Student: The target is a bacterial NUDIX hydrolase: MLIRKAGAIILSSDSSDKVGLIYRTKQKDWSFPKGHIESEESSFEAMIREVVEESGLKVKLLQELPDMNYVDSQGNEVLISMYLVKSMDDNNTFGKSGDDVVEWVKIEEVSEILTYENLKKYYREILPIIFSYKSVQE

The starting minibinder is: MKLKFVEFSIGSDIDDYFDKDEVVEKIEKKIKEISDDEMEYMYYQFGDYALVFVISPKDLYRFKVYKKDGEPSVKLLKR

Predicted complex (target, then binder):
Amino acid sequence: MLIRKAGAIILSSDSSDKVGLIYRTKQKDWSFPKGHIESEESSFEAMIREVVEESGLKVKLLQELPDMNYVDSQGNEVLISMYLVKSMDDNNTFGKSGDDVVEWVKIEEVSEILTYENLKKYYREILPIIFSYKSVQE
Amino acid sequence: MKLKFVEFSIGSDIDDYFDKDEVVEKIEKKIKEISDDEMEYMYYQFGDYALVFVISPKDLYRFKVYKKDGEPSVKLLKR
């Protein structure tokens, strides 16, 4: 069975050298914002909805990223449409639901903090793209 | 109703394709029919159409914006 999700890597509005990670308080894990694509949603629409719901952040699209895929514990193929986005205001929580927490993590430290190995591998592969947006440090 | 507008374009050279003030006005008329909440807006241009997300503390609404007879038309998407 193919499970379709959408998610984002969010660059900080303030410094462009930090990424917003989601800490899920019940699972006690670190990941990117993501969730199921609902009927009649495009992957972009689902990404925006999930980002708003999980973080309250409003975002500008920078570019599409390669899909992330893996097989879950039940044998389902999971395909995640990924986007690189920029936060318009790191402190905005308007529209956020739930208890999960947004933390701003230095680009260099993200791979170490992410809980799951497939996320770490994915992040390292797309890291060169992220560096192309690190203009504030220059 | 307090409104905060967030705007950008996605892969398009036609950022002025719609009169954004007219788009916002039409969306506000439709939103006032269904909610009194404070709202934030996000606007995404995709070539000859736009998506506008209207966010309240409780809900997220999606509008598609397209030209009809040379004028912007807005449609509230299901869900």
């Amino acid at each position: 069975m193919l499970i379709r999700k959408a998610g984002a890597i969010i660059l900080s509005s303030d410094s462009s050298d930090k990424v917003g990670l989601i800490y899920r308080t019940k699972q006690k894990d670190w990941s990117f914002p993501k969730g199921h694509i609902e009927s009649e949603e495009s992957s972009f629409e689902a990404m925006i909805r999930e980002v708003v719901e999980e973080s309250g952040l409003k975002v500008k699209l920078l570019q599409e990223l390669p899909d992330m895929n893996y097989v879950d514990s039940q044998g389902n193929e999971v395909l995640i449409s990924m986007y690189l986005v920029k936060s318009m205001d790191d402190n905005n929580t308007f529209g956020k639901s739930g208890d999960d927490v947004v933390e701003w993590v230095k680009i260099e430290e993200v791979s170490e903090i992410l809980t799951y190995e497939n996320l770490k591998k994915y992040y390292r592969e797309i890291l060169p793209i992220i560096f192309s947006y690190k203009s504030v440090q220059e | 109703m307090k409104l905060k507008f967030v705007e950008f374009s996605i892969g398009s050279d036609i950022d002025d394709y719609f009169d954004k003030d007219e788009v916002v006005e039409k969306i506000e008329k439709k939103i006032k029919e269904i909610s009194d909440d404070e709202m934030e807006y996000m606007y995404y241009q995709f070539g000859d159409y736009a998506l506008v997300f209207v966010i309240s503390p409780k809900d997220l609404y999606r509008f598609k914006v397209y030209k009809k007879d040379g004028e912007p038309s807005v449609k509230l998407l299901k869900r």

Tutor: Every structure and binding effect here comes from computation, not from measurement.

Student: The first step is F8R, in the binder's first strand, where F8 rests against target V59 and K60. Would this variant be preferred over the starting design for engaging the target?

Tutor: No; neither is predicted to bind better, so F8 stays. The arginine only grazes target K58 and M88. Giving up the ring's contacts at no clear cost suggests that they contribute little.

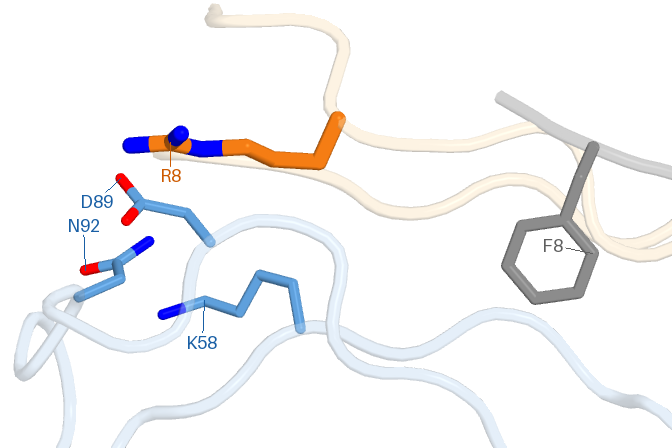
F8R near target K58, D89 and N92, with the old binder laid onto the new pose; the old side chain is gray, the new one orange and target residues blue. These views use one predicted model apiece and draw its polar contacts as dashes; the text goes by what most predictions agree on, which may be fewer bonds.

Student: Binder E38 lies in a loop, against target F94. E38V: keep or toss, binding-wise?

Tutor: Toss; predicted binding worsens sharply. The variant has no reliable placement on the target. A short, branched valine may suit this loop poorly, but the one lost contact hardly explains so large an effect.

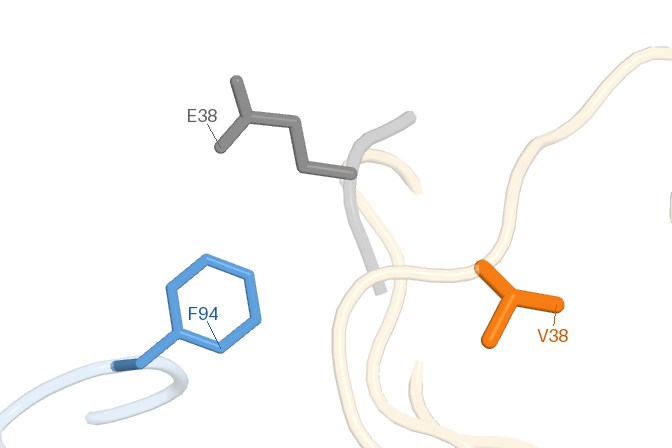
E38V beside target F94, with the variant laid onto the earlier pose.

Student: Y44, in the binder's second strand, touches target F44 and I48 and hydrogen bonds to the backbone of V59. I need a binder at least as good as the working design. Does Y44F clear that bar?

Tutor: Yes, and it is predicted to surpass it, so Y44F is carried forward. The ring still meets target F44 and I48, without the hydrogen bond. In this greasy spot, that bond may not have repaid the cost of stripping water from the hydroxyl.

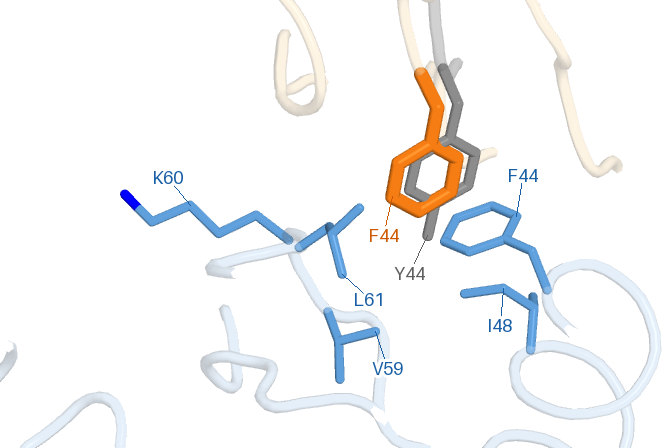
Y44F with target F44, I48, V59, K60 and L61.

Student: L60, in the binder's fourth strand, lies against R49 and V52 on a target helix. Would L60W be preferred?

Tutor: No, the working design is predicted to bind far better. Tryptophan keeps the contact with R49 but loses V52. Its broad, rigid ring probably cannot settle against the helix as leucine does.

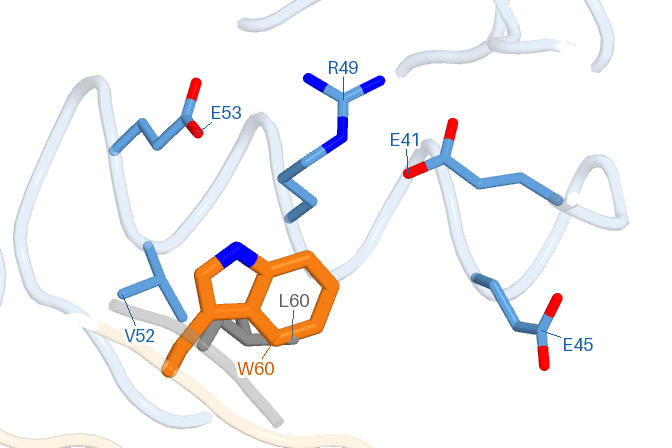
L60W with target E41, E45, R49, V52 and E53.

Student: Back to binder F44, which touches the target's own F44 and I48. F44I: keep or toss?

Tutor: Toss; computed binding is much worse, and no trustworthy pose emerges. Both tyrosine and phenylalanine are accommodated here, so the site seems to need the reach and flat face of a ring. Being hydrophobic is apparently not enough.

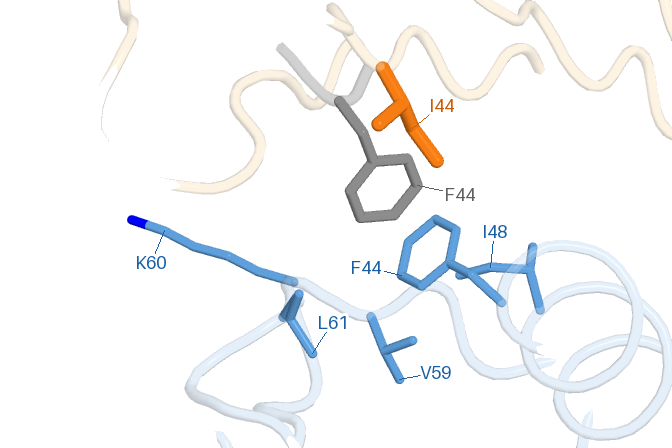
F44I with target F44, I48, V59, K60 and L61.

Student: Binder L60 still contacts target R49 and V52. Is L60M at least as good as the working design?

Tutor: Yes, it roughly matches it in the predictions, and without a gain L60 stays. Methionine keeps R49 and trades V52 for I48. A slim, flexible chain can probably find replacement packing where tryptophan cannot.

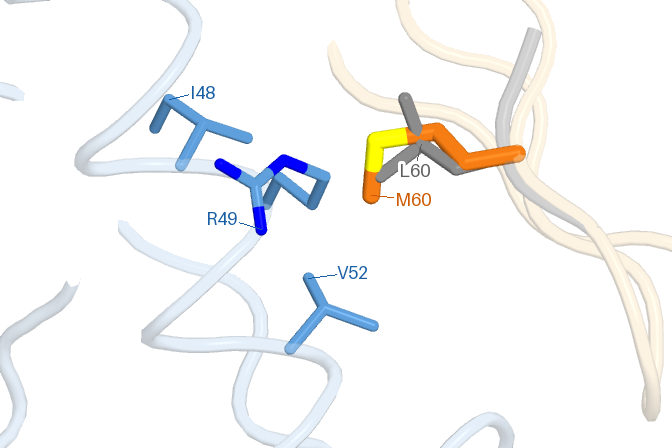
L60M with target I48, R49 and V52.

Student: K78, in the binder's tail, just brushes target E40. Would K78E be preferred?

Tutor: No; neither is expected to bind better, and K78 remains. The glutamate brushes the same residue. Reversing a charge beside an acidic side chain could matter, but this contact is probably too loose.

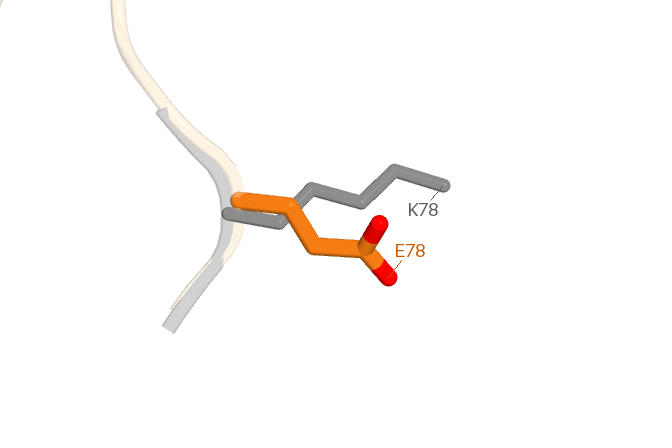
K78E, with no target residue close enough to be drawn.

Student: This step combines E7A and S9Q in the binder's first strand with G11I in the following loop. None of the old residues touches the target consistently. Keep or toss?

Tutor: Keep; predicted binding improves, and all three enter the working design. A7 meets target M88, and I11 meets L61. Q9 lies along K60 and L61 and hydrogen bonds to the L61 backbone. Elsewhere, binder R62 loses a hydrogen bond to the backbone of target E40. Wider coverage of the target strand may explain the gain, but no single mutation can take the credit.

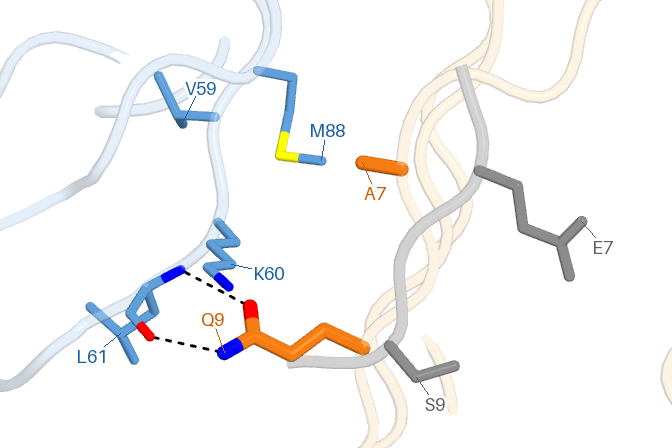
S9Q and E7A with target V59, K60, L61 and M88.

Student: Now E38L, M42F and S56N together. In the working design, loop residue E38 only skims target F94, M42 in the second strand touches K58, and loop residue S56 skims F94 and G95. Does this variant clear the bar?

Tutor: No, it is predicted to fall far short. L38 and N56 keep the same faint contacts, while F42 reaches target I48 and V52 as well as K58. However, binder E40 no longer lies against K58, and binder F53 loses target F44. The new ring may crowd its neighbours, though position 38 has already proved sensitive, and the blame cannot be divided.

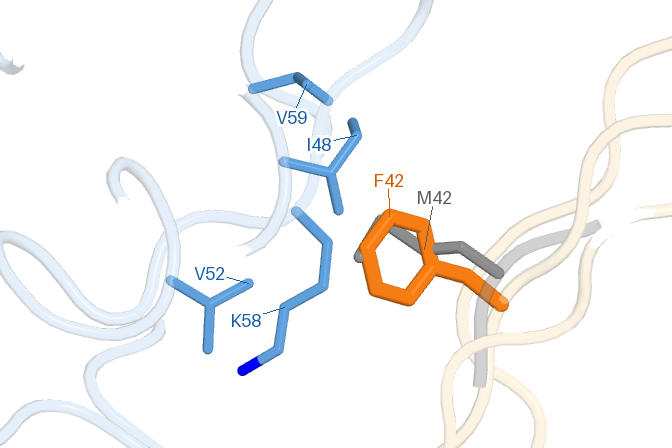
M42F with target I48, V52, K58 and V59.

Student: Binder E40, in the second strand, touches target K58 and F94, forming a salt bridge with K58 and a hydrogen bond with N92. Would E40M be preferred?

Tutor: No, the working design is predicted to bind much better. Methionine ends up against target K28, away from the old partners, which points to a shifted pose. The carboxylate's polar bonds probably help to fix the binder's position.

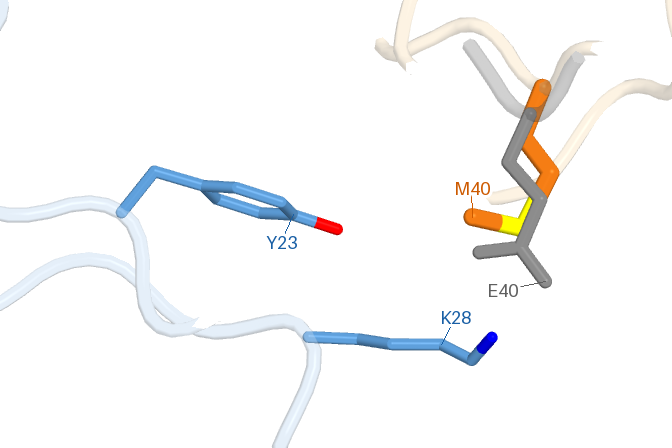
E40M near target Y23 and K28, with the old binder laid onto the new pose.

Student: I27, in the binder's helix, has no regular contact with the target. I27V: keep or toss?

Tutor: Either; predicted binding is essentially unaffected, and I27 stays. Valine also remains clear of the target, and the fold presumably tolerates this small trim.

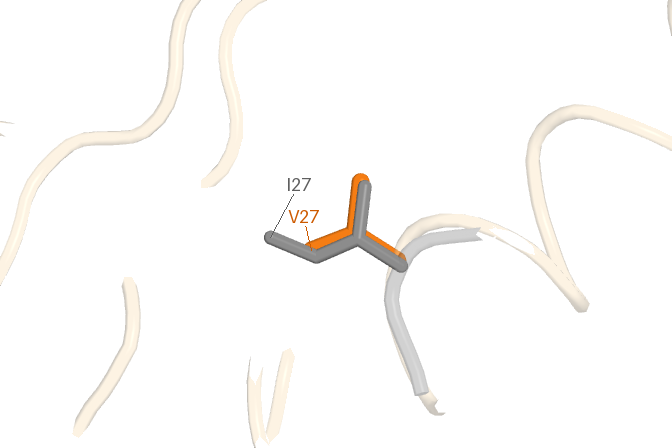
I27V, with no target residue near enough to be drawn.

Student: I55, in the binder's third strand, nestles among target V52, K58 and F94. Is I55Y at least as good as the working design?

Tutor: No, it falls short in the predictions. Tyrosine touches V52, F94 and G95 and hydrogen bonds to K58, which binder A7 now also meets. But binder E40 loses its hydrogen bond to N92. The larger side chain may disturb the arrangement around E40 more than its new contacts are worth.

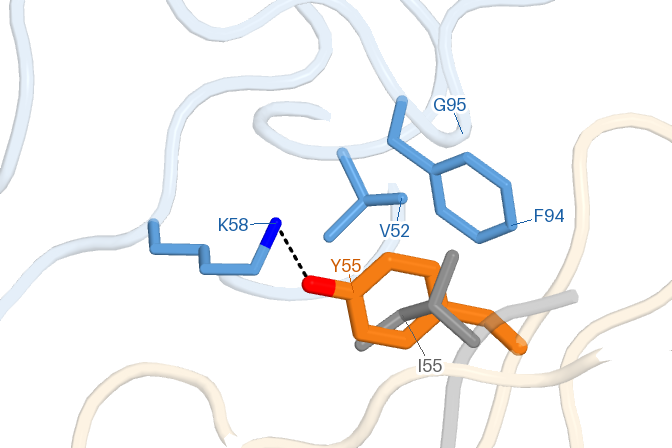
I55Y with target V52, K58, F94 and G95.

Student: Return to binder E40, which pairs with target K58, bonds to N92 and touches F94. Would E40R be preferred?

Tutor: No, the working design is predicted to bind far better, and the variant cannot be placed with confidence. Arginine would put a positive charge beside K58. Since neutral methionine also does badly, the lost carboxylate is the likely common cause, with repulsion perhaps adding to it.

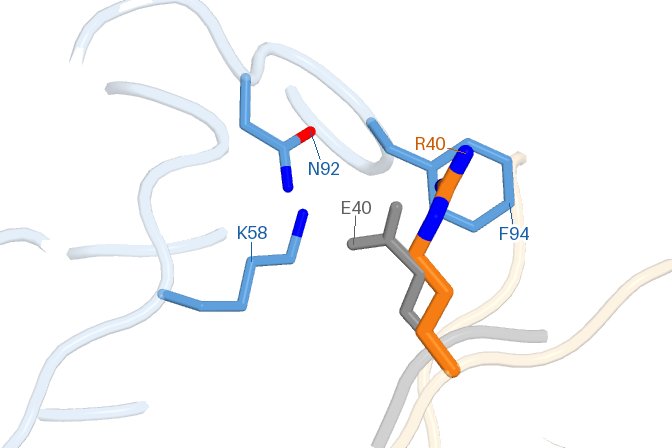
E40R with target K58, N92 and F94, the variant laid onto the earlier pose.

Student: Binder Q9 lies along target K60 and L61 and hydrogen bonds to the L61 backbone. Q9S restores the original residue. Keep or toss?

Tutor: Either; computed binding is about the same, so Q9 is retained. Serine gives up the packing but still bonds to the L61 backbone, and binder R62 regains its bond to the backbone of target E40. Glutamine thus seems dispensable. The earlier gain may owe more to A7 or I11, though neither is tested alone.

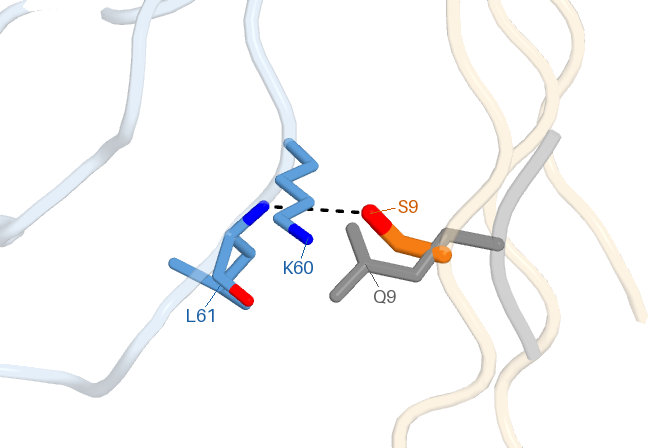
Q9S with target K60 and L61.

Student: K20, in the binder's helix, makes no lasting contact with the target. Does K20F clear the bar?

Tutor: Yes, and it is predicted to surpass the working design, so K20F is carried forward. F20 makes no lasting contact either, and binder A7 loses its contact with target M88. The contacts do not explain this gain; an effect on the binder's own fold is only a guess.

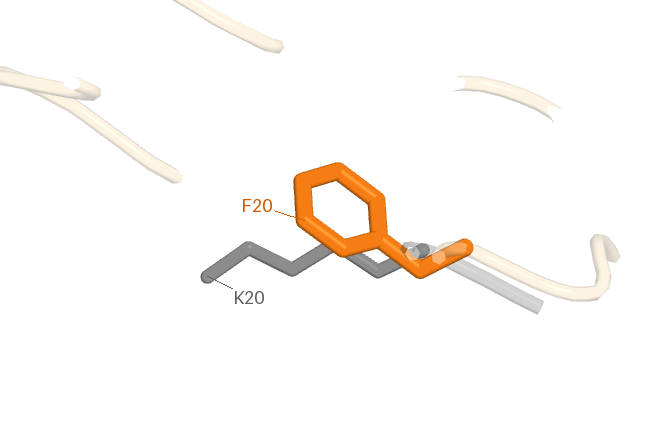
K20F, with no target residue close enough to be drawn.

Student: Take E38M, F44L and R79N together. Binder E38 rests on target F94, binder F44 on target F44 and I48, and the terminal R79 grazes target E38 and E53. Would this variant be preferred?

Tutor: No, the working design is predicted to bind far better, and the variant yields no dependable pose. Other substitutions at 38 and 44 are each very damaging alone, so replacing the glutamate or the ring could be responsible. The role of R79N is unknown.

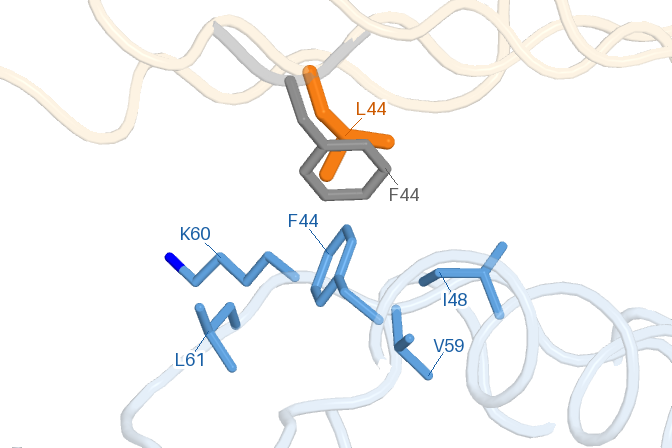
F44L with target F44, I48, V59, K60 and L61.

Student: Which design is best overall?

Tutor: The one carrying E7A, S9Q, G11I, K20F and Y44F. It is predicted to bind far better than the start, with a confidently modelled interface: MKLKFVAFQIISDIDDYFDFDEVVEKIEKKIKEISDDEMEYMYFQFGDYALVFVISPKDLYRFKVYKKDGEPSVKLLKR

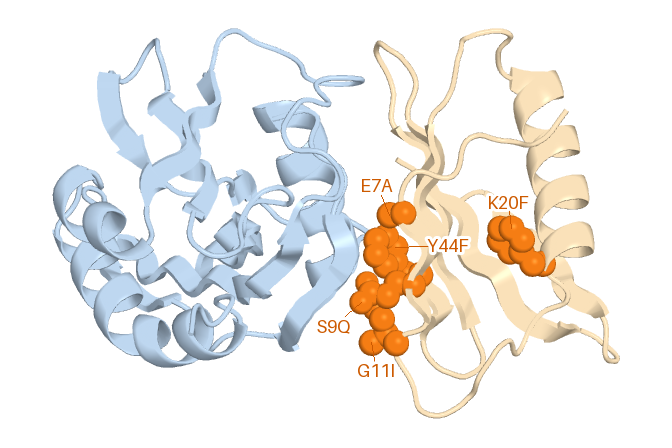
The whole final complex, with the target pale blue, the binder pale orange and the side chains that differ from the start as orange spheres.

Student: So what does this target want from a binder?

Tutor: The predictions favor a sheet that lays hydrophobic side chains against the target helix bearing F44, I48 and V52, with charged partners alongside. Binder position 44 does best with phenylalanine, flanked by F46 and F53. Position 40 needs glutamate, among the residues tried, to pair with target K58 and bond to N92. Isoleucine suits position 55, and leucine or methionine suits 60. E38, beside target F94, is best left alone.

At the edge, the favored design reaches target L61 with I11 and a backbone hydrogen bond from position 9, where glutamine or serine serves. Binder R62 pairs with target E45 throughout the start and finish, but is never mutated. F20 is favored for reasons the interface does not reveal, while positions 8, 27 and 78 tolerate the changes tried.

The predictions argue against losing the ring at 44, removing or reversing the charge at 40, and placing bulky aromatics at 55 or 60. Extra contacts appear to be a poor trade when they unsettle those around binder E40.